The binder, a nanobody, covers a surface of a Spirosoma transcriptional regulator formed by helical segments and the acidic loop that runs between them. Charged and aliphatic side chains lie close together across this patch. All structures and binding outcomes described here are computed, and none comes from an assay.

Target sequence: MSYDPHDRFRAAVRQLCRLPDTASALDITQAFVEVRTEMHCLLDSVEDDDVVPYIPAGRLVEEICKTELVAYLEGDDSALWRLRNKVKQAAKLLP

Starting binder sequence: QVKLEESGGGLVQAGRSLRLSCAASEHTFGYWLMGWFRQAPGKERESVAVIRIRSGGTSYADSVKGRFTISRDNAKKTLYLQMNSLKPEDTAVYYCAAIRLGFEWYESWGQGTQVTVSS

Backbone model:
């Protein structure tokens, strides 16, 4: 069985989105860190001449890290659903 | 942290060419990519052309393939964008960027240079 970096990233996204709304901040953070890690692995795996289409997804994951995740950890509970929606959006931005 | 400064923008007629330059304050050997991005009024900033630092490989947005060429002079710490066969839809502020991938994602951006293409 071979693992495609695209499949690994999408699996990380599904894992984050499957967590219940009552999941701990630690669980949410660990799941998001996995999404970010798999995005970076994917970006590193892309062929040299095909990088441009991937940049929006990579930048969005980093923006989530600095905005929605921070807001969630600072006590804005509504940020969790924004975080999940934007992570799904990042997956849809992938070519 | 690298500082970036663009030059070479201006007003040109459709069909003509411009060459943009981006001077970097220091070498970017540890970065993932350097590249050119652009933002037209009312639109989001978009990737135009990038060079992967480690390999030197280049990647282009579909809208500029065959017309634009990105290149780099490591000795001069300068990134170039040769823009040929310019179209009115190429009108935008063009930004030079350097992006570091890894534990700390970091983006360095220039102030931008205006390119206006008249029909």
């Amino acid at each position: 069985m071979s693992y495609d970096p695209h499949d690994r990233f999408r699996a990380a996204v599904r894992q984050l989105c499957r967590l219940p709304d009552t999941a701990s901040a630690l669980d949410i953070t660990q799941a998001f860190v996995e999404v970010r890690t798999e995005m970076h692995c994917l970006l590193d795996s892309v062929e040299d001449d095909d990088v441009v289409p991937y940049i929006p997804a990579g930048r969005l994951v980093e923006e989530i890290c600095k905005t929605e995740l921070v807001a969630y950890l600072e006590g804005d509970d509504s940020a969790l659903w924004r975080l999940r929606n934007k992570v799904k959006q990042a997956a849809k931005l992938l070519p | 942290q690298v500082k970036l400064e663009e030059s070479g923008g201006g007003l040109v007629q459709a069909g003509r060419s411009l060459r943009l330059s981006c001077a970097a304050s220091e070498h970017t050997f540890g970065y993932w990519l350097m590249g050119w991005f652009r933002q037209a009024p009312g639109k989001e900033r978009e990737s135009v052309a990038v060079i992967r630092i480690r390999s030197g490989g280049t990647s282009y947005a579909d809208s500029v393939k065959g017309r634009f060429t990105i290149s780099r002079d490591n000795a001069k710490k300068t990134l170039y964008l040769q823009m040929n066969s310019l179209k009115p839809e190429d009108t935008a502020v063009y930004y030079c960027a350097a992006i570091r991938l890894g534990f700390e994602w970091y983006e360095s951006w220039g102030q931008g240079t205006q390119v206006t293409v008249s029909s």

Residues are numbered sequentially along each chain, without an antibody numbering scheme. In the starting model, the binder's CDR1 rests on target L43, V51 and I55, while CDR2 meets the loop from V46 to D50 and the valines after it. CDR3 reaches across target R36, H40, L43 and the helix bearing R59. Each candidate carries one binder mutation and is compared with the incumbent, the best design up to that point.

F103G against the incumbent is a predicted tie. In CDR3, F103 hydrogen-bonds to target R36 through its backbone, whereas glycine only grazes that residue, and binder L33 also loses contact with target I55. Neither the ring nor these contacts appear essential, and the starting design remains the incumbent.

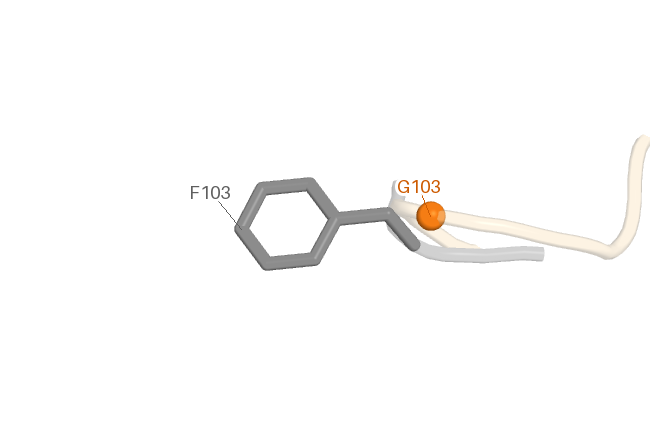
F103G is shown with the old side chain in gray and the new residue in orange; target residues, blue in these close-ups, are too distant to be drawn here. Here and below, any dashes link polar atoms that lie close in one sampled model; only those that persist from model to model count as bonds in the text.

With F103I installed, the nanobody is expected to prove an equivalent binder. Isoleucine preserves the backbone hydrogen bond to target R36, which requires no particular ring or branch. Taken with the glycine result, this suggests that the side chain contributes little, and F103 stays.

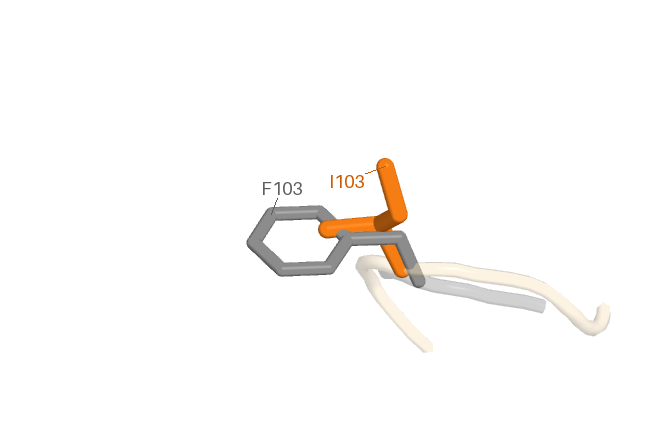
The F103I site is shown, with no target residue near enough to draw.

When introduced into this binder, L33I improves predicted binding. Both leucine and isoleucine at this CDR1 position pack against target I55, and the only other change is that binder R52 loses its hydrogen bond to the backbone of target D44. Branching nearer the main chain may suit this hydrophobic patch, although the contacts do not themselves explain the gain. The candidate becomes the incumbent.

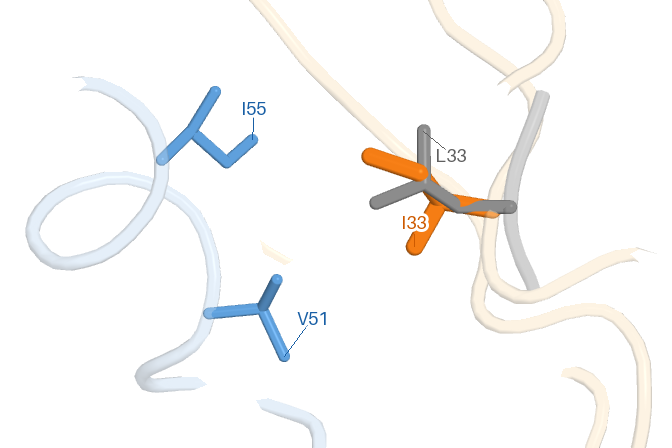
L33I is shown beside target V51 and I55.

The S59F variant loses much of its predicted affinity. In CDR2, S59 fits against target D49, V51 and V52 and hydrogen-bonds to their backbone. With phenylalanine the complex cannot be modelled with confidence, so no new contacts can be described. A large ring probably cannot occupy a site where serine lies so close to the target's main chain, and S59 is retained.

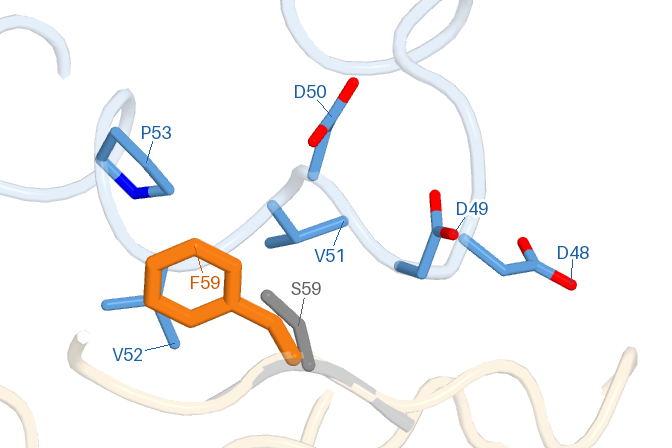
S59F is overlaid on the incumbent's pose, beside target residues D48 to P53.

The binder is next modified by R54S, and its computed affinity rises. The CDR2 arginine only brushes target D44, and serine makes no consistent contact with the target. An arginine near an acidic surface might seem useful, but this one forms no salt bridge. Removing a long, flexible side chain that does little may be the benefit, though no new contact accounts for it. R54S is carried forward alongside L33I.

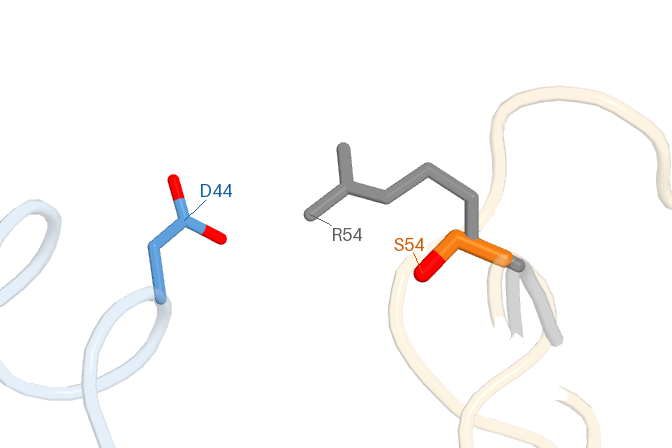
R54S is shown near target D44.

The predicted effect of L101G on binding is favorable. The CDR3 leucine packs against target L43, and glycine gives up that contact without a steady replacement. Meanwhile, binder R52 gains a hydrogen bond to the backbone of L43. One reading is that removing bulk, or freeing the loop, lets neighboring residues settle better against the helix. The incumbent now carries L33I+R54S+L101G.

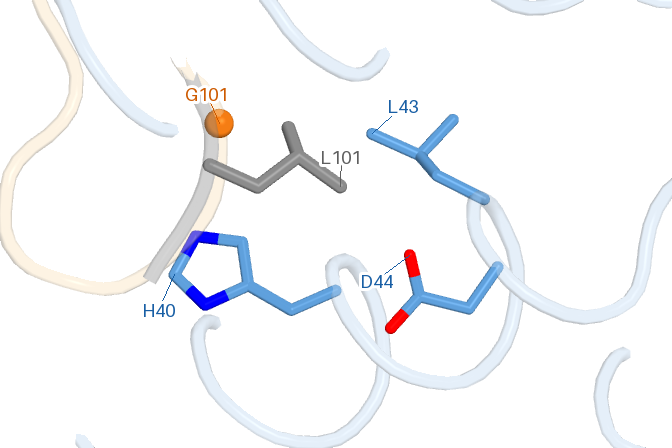
L101G is shown with target H40, L43 and D44.

R52K set against the incumbent comes out level in predicted binding. In CDR2, R52 hydrogen-bonds to the backbone of target L43 and V46, lies against D48 and forms a salt bridge with it. Lysine keeps only the salt bridge, which suggests that the positive charge matters most. It also cautions against crediting the previous gain to the L43 hydrogen bond alone. The incumbent keeps its arginine.

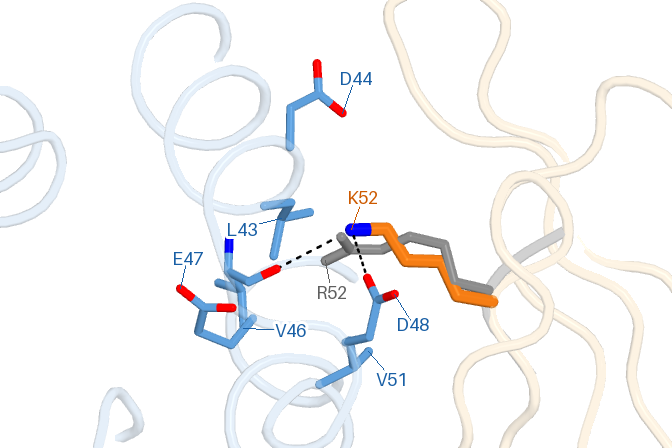
R52K is shown with target L43, D44, V46, E47, D48 and V51.

With G57N installed, the nanobody is predicted to be a far inferior binder. G57 of CDR2 makes only glancing contact with target D48, whereas asparagine packs against it and forms a hydrogen bond. These added contacts do not explain the loss. Glycine may permit a backbone conformation or a close approach that a side chain disturbs, and it is kept.

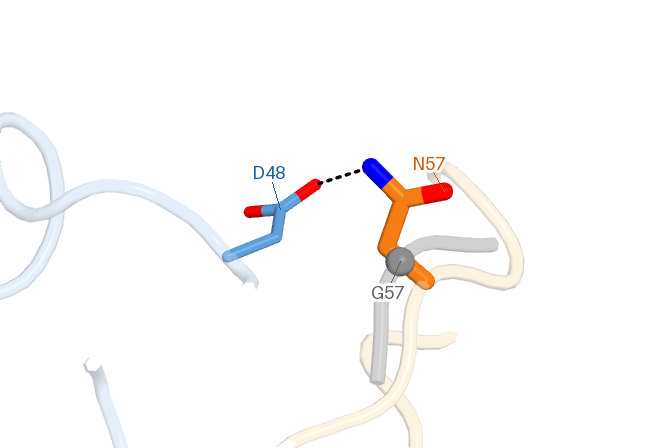
G57N is shown next to target D48.

Introducing G57F severely impairs modelled binding. Where glycine scarcely meets target D48, phenylalanine lies against it. Binder I99 gains contact with target R59, but framework S47 loses its packing on target V52. Since a polar amide and a nonpolar ring both fare badly, the likelier cause is the loss of glycine itself. The incumbent stands.

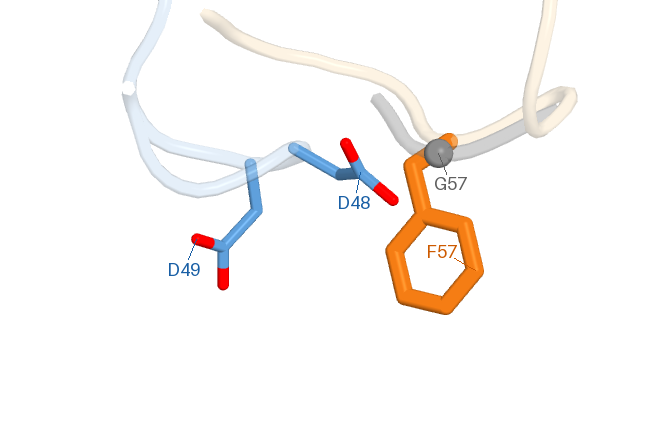
G57F is shown with target D48 and D49.

The S55L variant suffers a large loss of predicted affinity. The CDR2 serine hydrogen-bonds to target D48, while leucine can only pack against it. Binder R52 picks up a contact with target V51, evidently without compensating. Covering a carboxylate with hydrocarbon while removing its hydrogen-bond partner is a plausible penalty, and S55 remains.

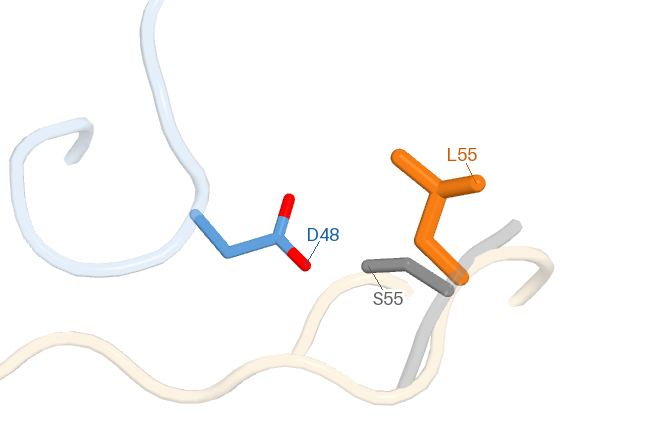
S55L is shown beside target D48.

Under the mutation R52F, computed affinity falls sharply. Phenylalanine packs against target D48 and V51 but offers neither arginine's salt bridge nor its hydrogen bonds to the target backbone. Binder S47 also loses target V52, and binder V50 and S59 lose their packing on V51. Because lysine is tolerated here, the missing charge is a likely cause, perhaps compounded by the ring's shape. R52 is retained.

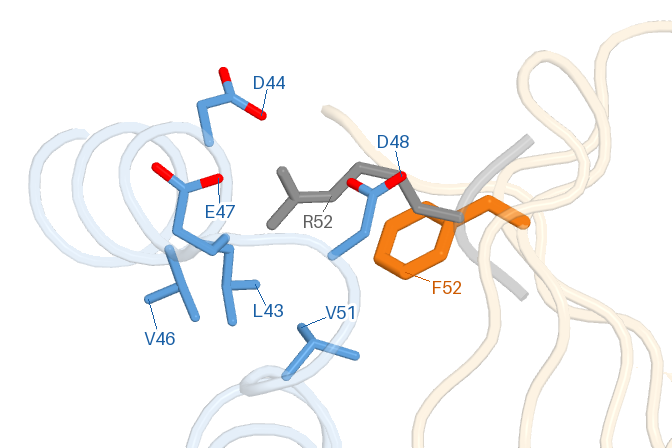
R52F is shown among target L43, D44, V46, E47, D48 and V51.

The effect of G102N on predicted binding is strongly detrimental. Glycine and asparagine at this CDR3 position both hydrogen-bond to target H40 through their backbone, and the only contact lost is the packing of binder R52 on target D48. So small a change hardly explains the result. The loop may depend on glycine's conformational freedom, and G102 stays.

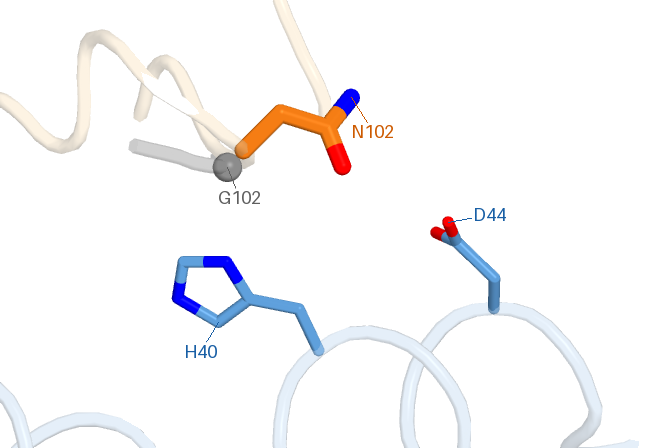
G102N is shown with target H40 and D44.

W32E versus the incumbent gives a wide predicted advantage to the incumbent. The CDR1 tryptophan spans target L43, V51 and I55. Glutamate abandons that packing and places a negative charge near target D44, while binder I33 and V50 both lose contact with I55. Lost hydrophobic burial and charge repulsion probably act together, and the mutation is not adopted.

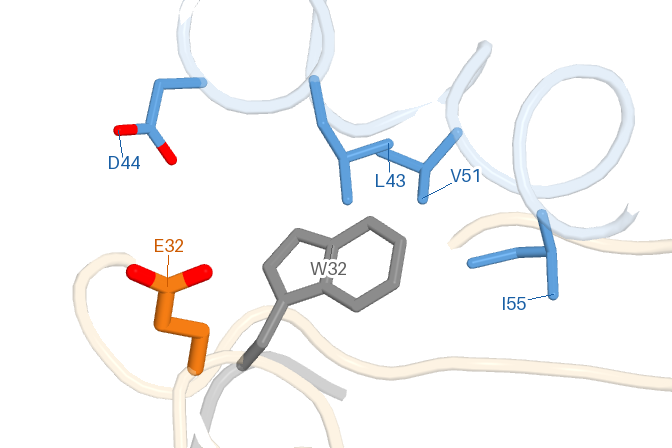
W32E is shown with target L43, D44, V51 and I55.

With S59R in place, the nanobody is expected to be a much weaker binder. Serine's close hydrogen bonding to the backbone of target D49, V51 and V52 gives way to a complex with no reliable modelled arrangement. A positive charge might appear to suit the acidic loop, but arginine, like phenylalanine, is probably too large for this site. The incumbent is unchanged.

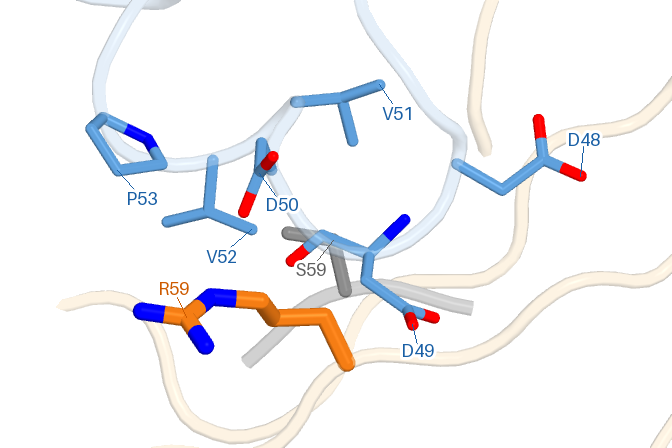
S59R is superimposed on the incumbent's pose, near target residues D48 to P53.

When introduced, G57D greatly weakens predicted binding. In place of glycine's slight contact, aspartate presses against target D48 and brings like charges together. Binder S47 loses its packing on target V52, as do binder V50 and S59 on V51. Repulsion may add to the cost, but the neutral replacements also fare badly, so a need for glycine remains the common explanation. G57 is kept.

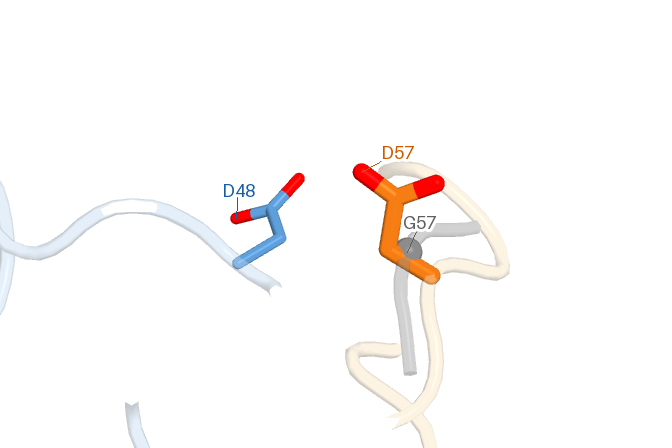
G57D is shown beside target D48.

The T58Q variant keeps its predicted affinity. Threonine and glutamine alike only skim target D48 and D49, and a new contact between binder I99 and target R59 brings no evident benefit. Although flanked by sensitive CDR2 positions, this side chain seems to play little part in the interface. The incumbent retains T58.

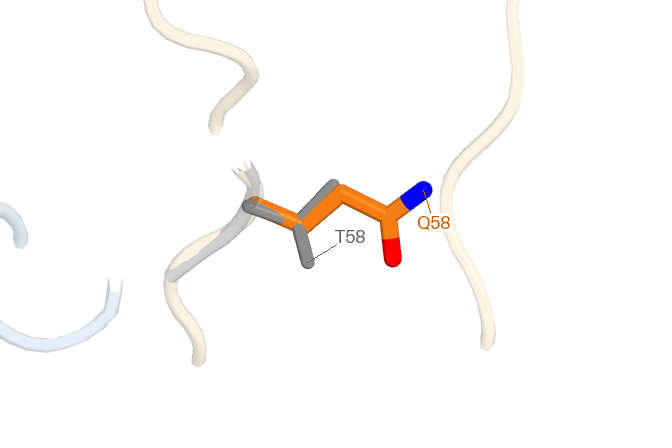
The T58Q site is shown, with no target residue within drawing range.

The binder is modified by S59Y, and its computed affinity drops steeply. Tyrosine packs against target D49 and V52 but makes none of serine's hydrogen bonds to the target backbone. Binder V50 loses target V51 and I55, and binder R52 loses its bond to L43, although binder I99 gains contact with I55. A hydroxyl at the end of a ring apparently cannot stand in for one near the main chain, consistent with the size limit inferred from phenylalanine and arginine. S59 stays.

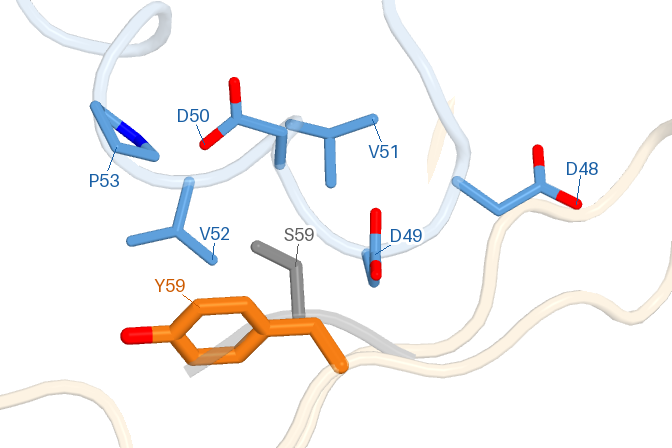
S59Y is shown with target residues D48 to P53.

The best design overall is therefore L33I+R54S+L101G. It is predicted to bind far better than the starting design, and its interface is modelled with confidence.

Final binder sequence: QVKLEESGGGLVQAGRSLRLSCAASEHTFGYWIMGWFRQAPGKERESVAVIRISSGGTSYADSVKGRFTISRDNAKKTLYLQMNSLKPEDTAVYYCAAIRGGFEWYESWGQGTQVTVSS

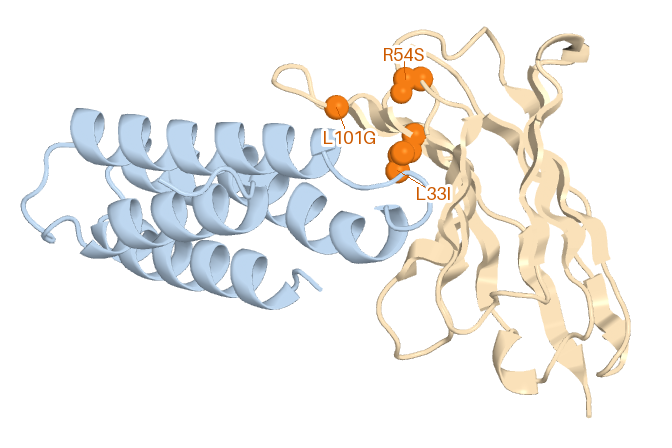
The final complex is shown with the target in pale blue, the binder in pale orange and the side chains that differ from the start as orange spheres.

The predictions favor a binder that covers the target's hydrophobic patch of L43, V51, V52 and I55 with nonpolar side chains: tryptophan at binder position 32 and isoleucine at 33, supported by F37 and V50. At the acidic loop, they favor arginine or lysine at 52 and a small hydrogen-bond donor at 55, both facing target D48, with serine at 59 lying against the target backbone. Binder W105, E107 and W109 engage the helix around target R59, including a salt bridge from E107, but their importance is untested by mutation.

Glycine is preferred at binder positions 57 and 102, and smaller residues do better than the originals at 54 and 101, while 58 and 103 tolerate the changes tried. The models disfavor bulk at 59, hydrophobic replacements for the partners of target D48, and acidic side chains near target D44 or D48. On this surface, extra contacts count for little in predicted binding when they come at the expense of those small and polar residues.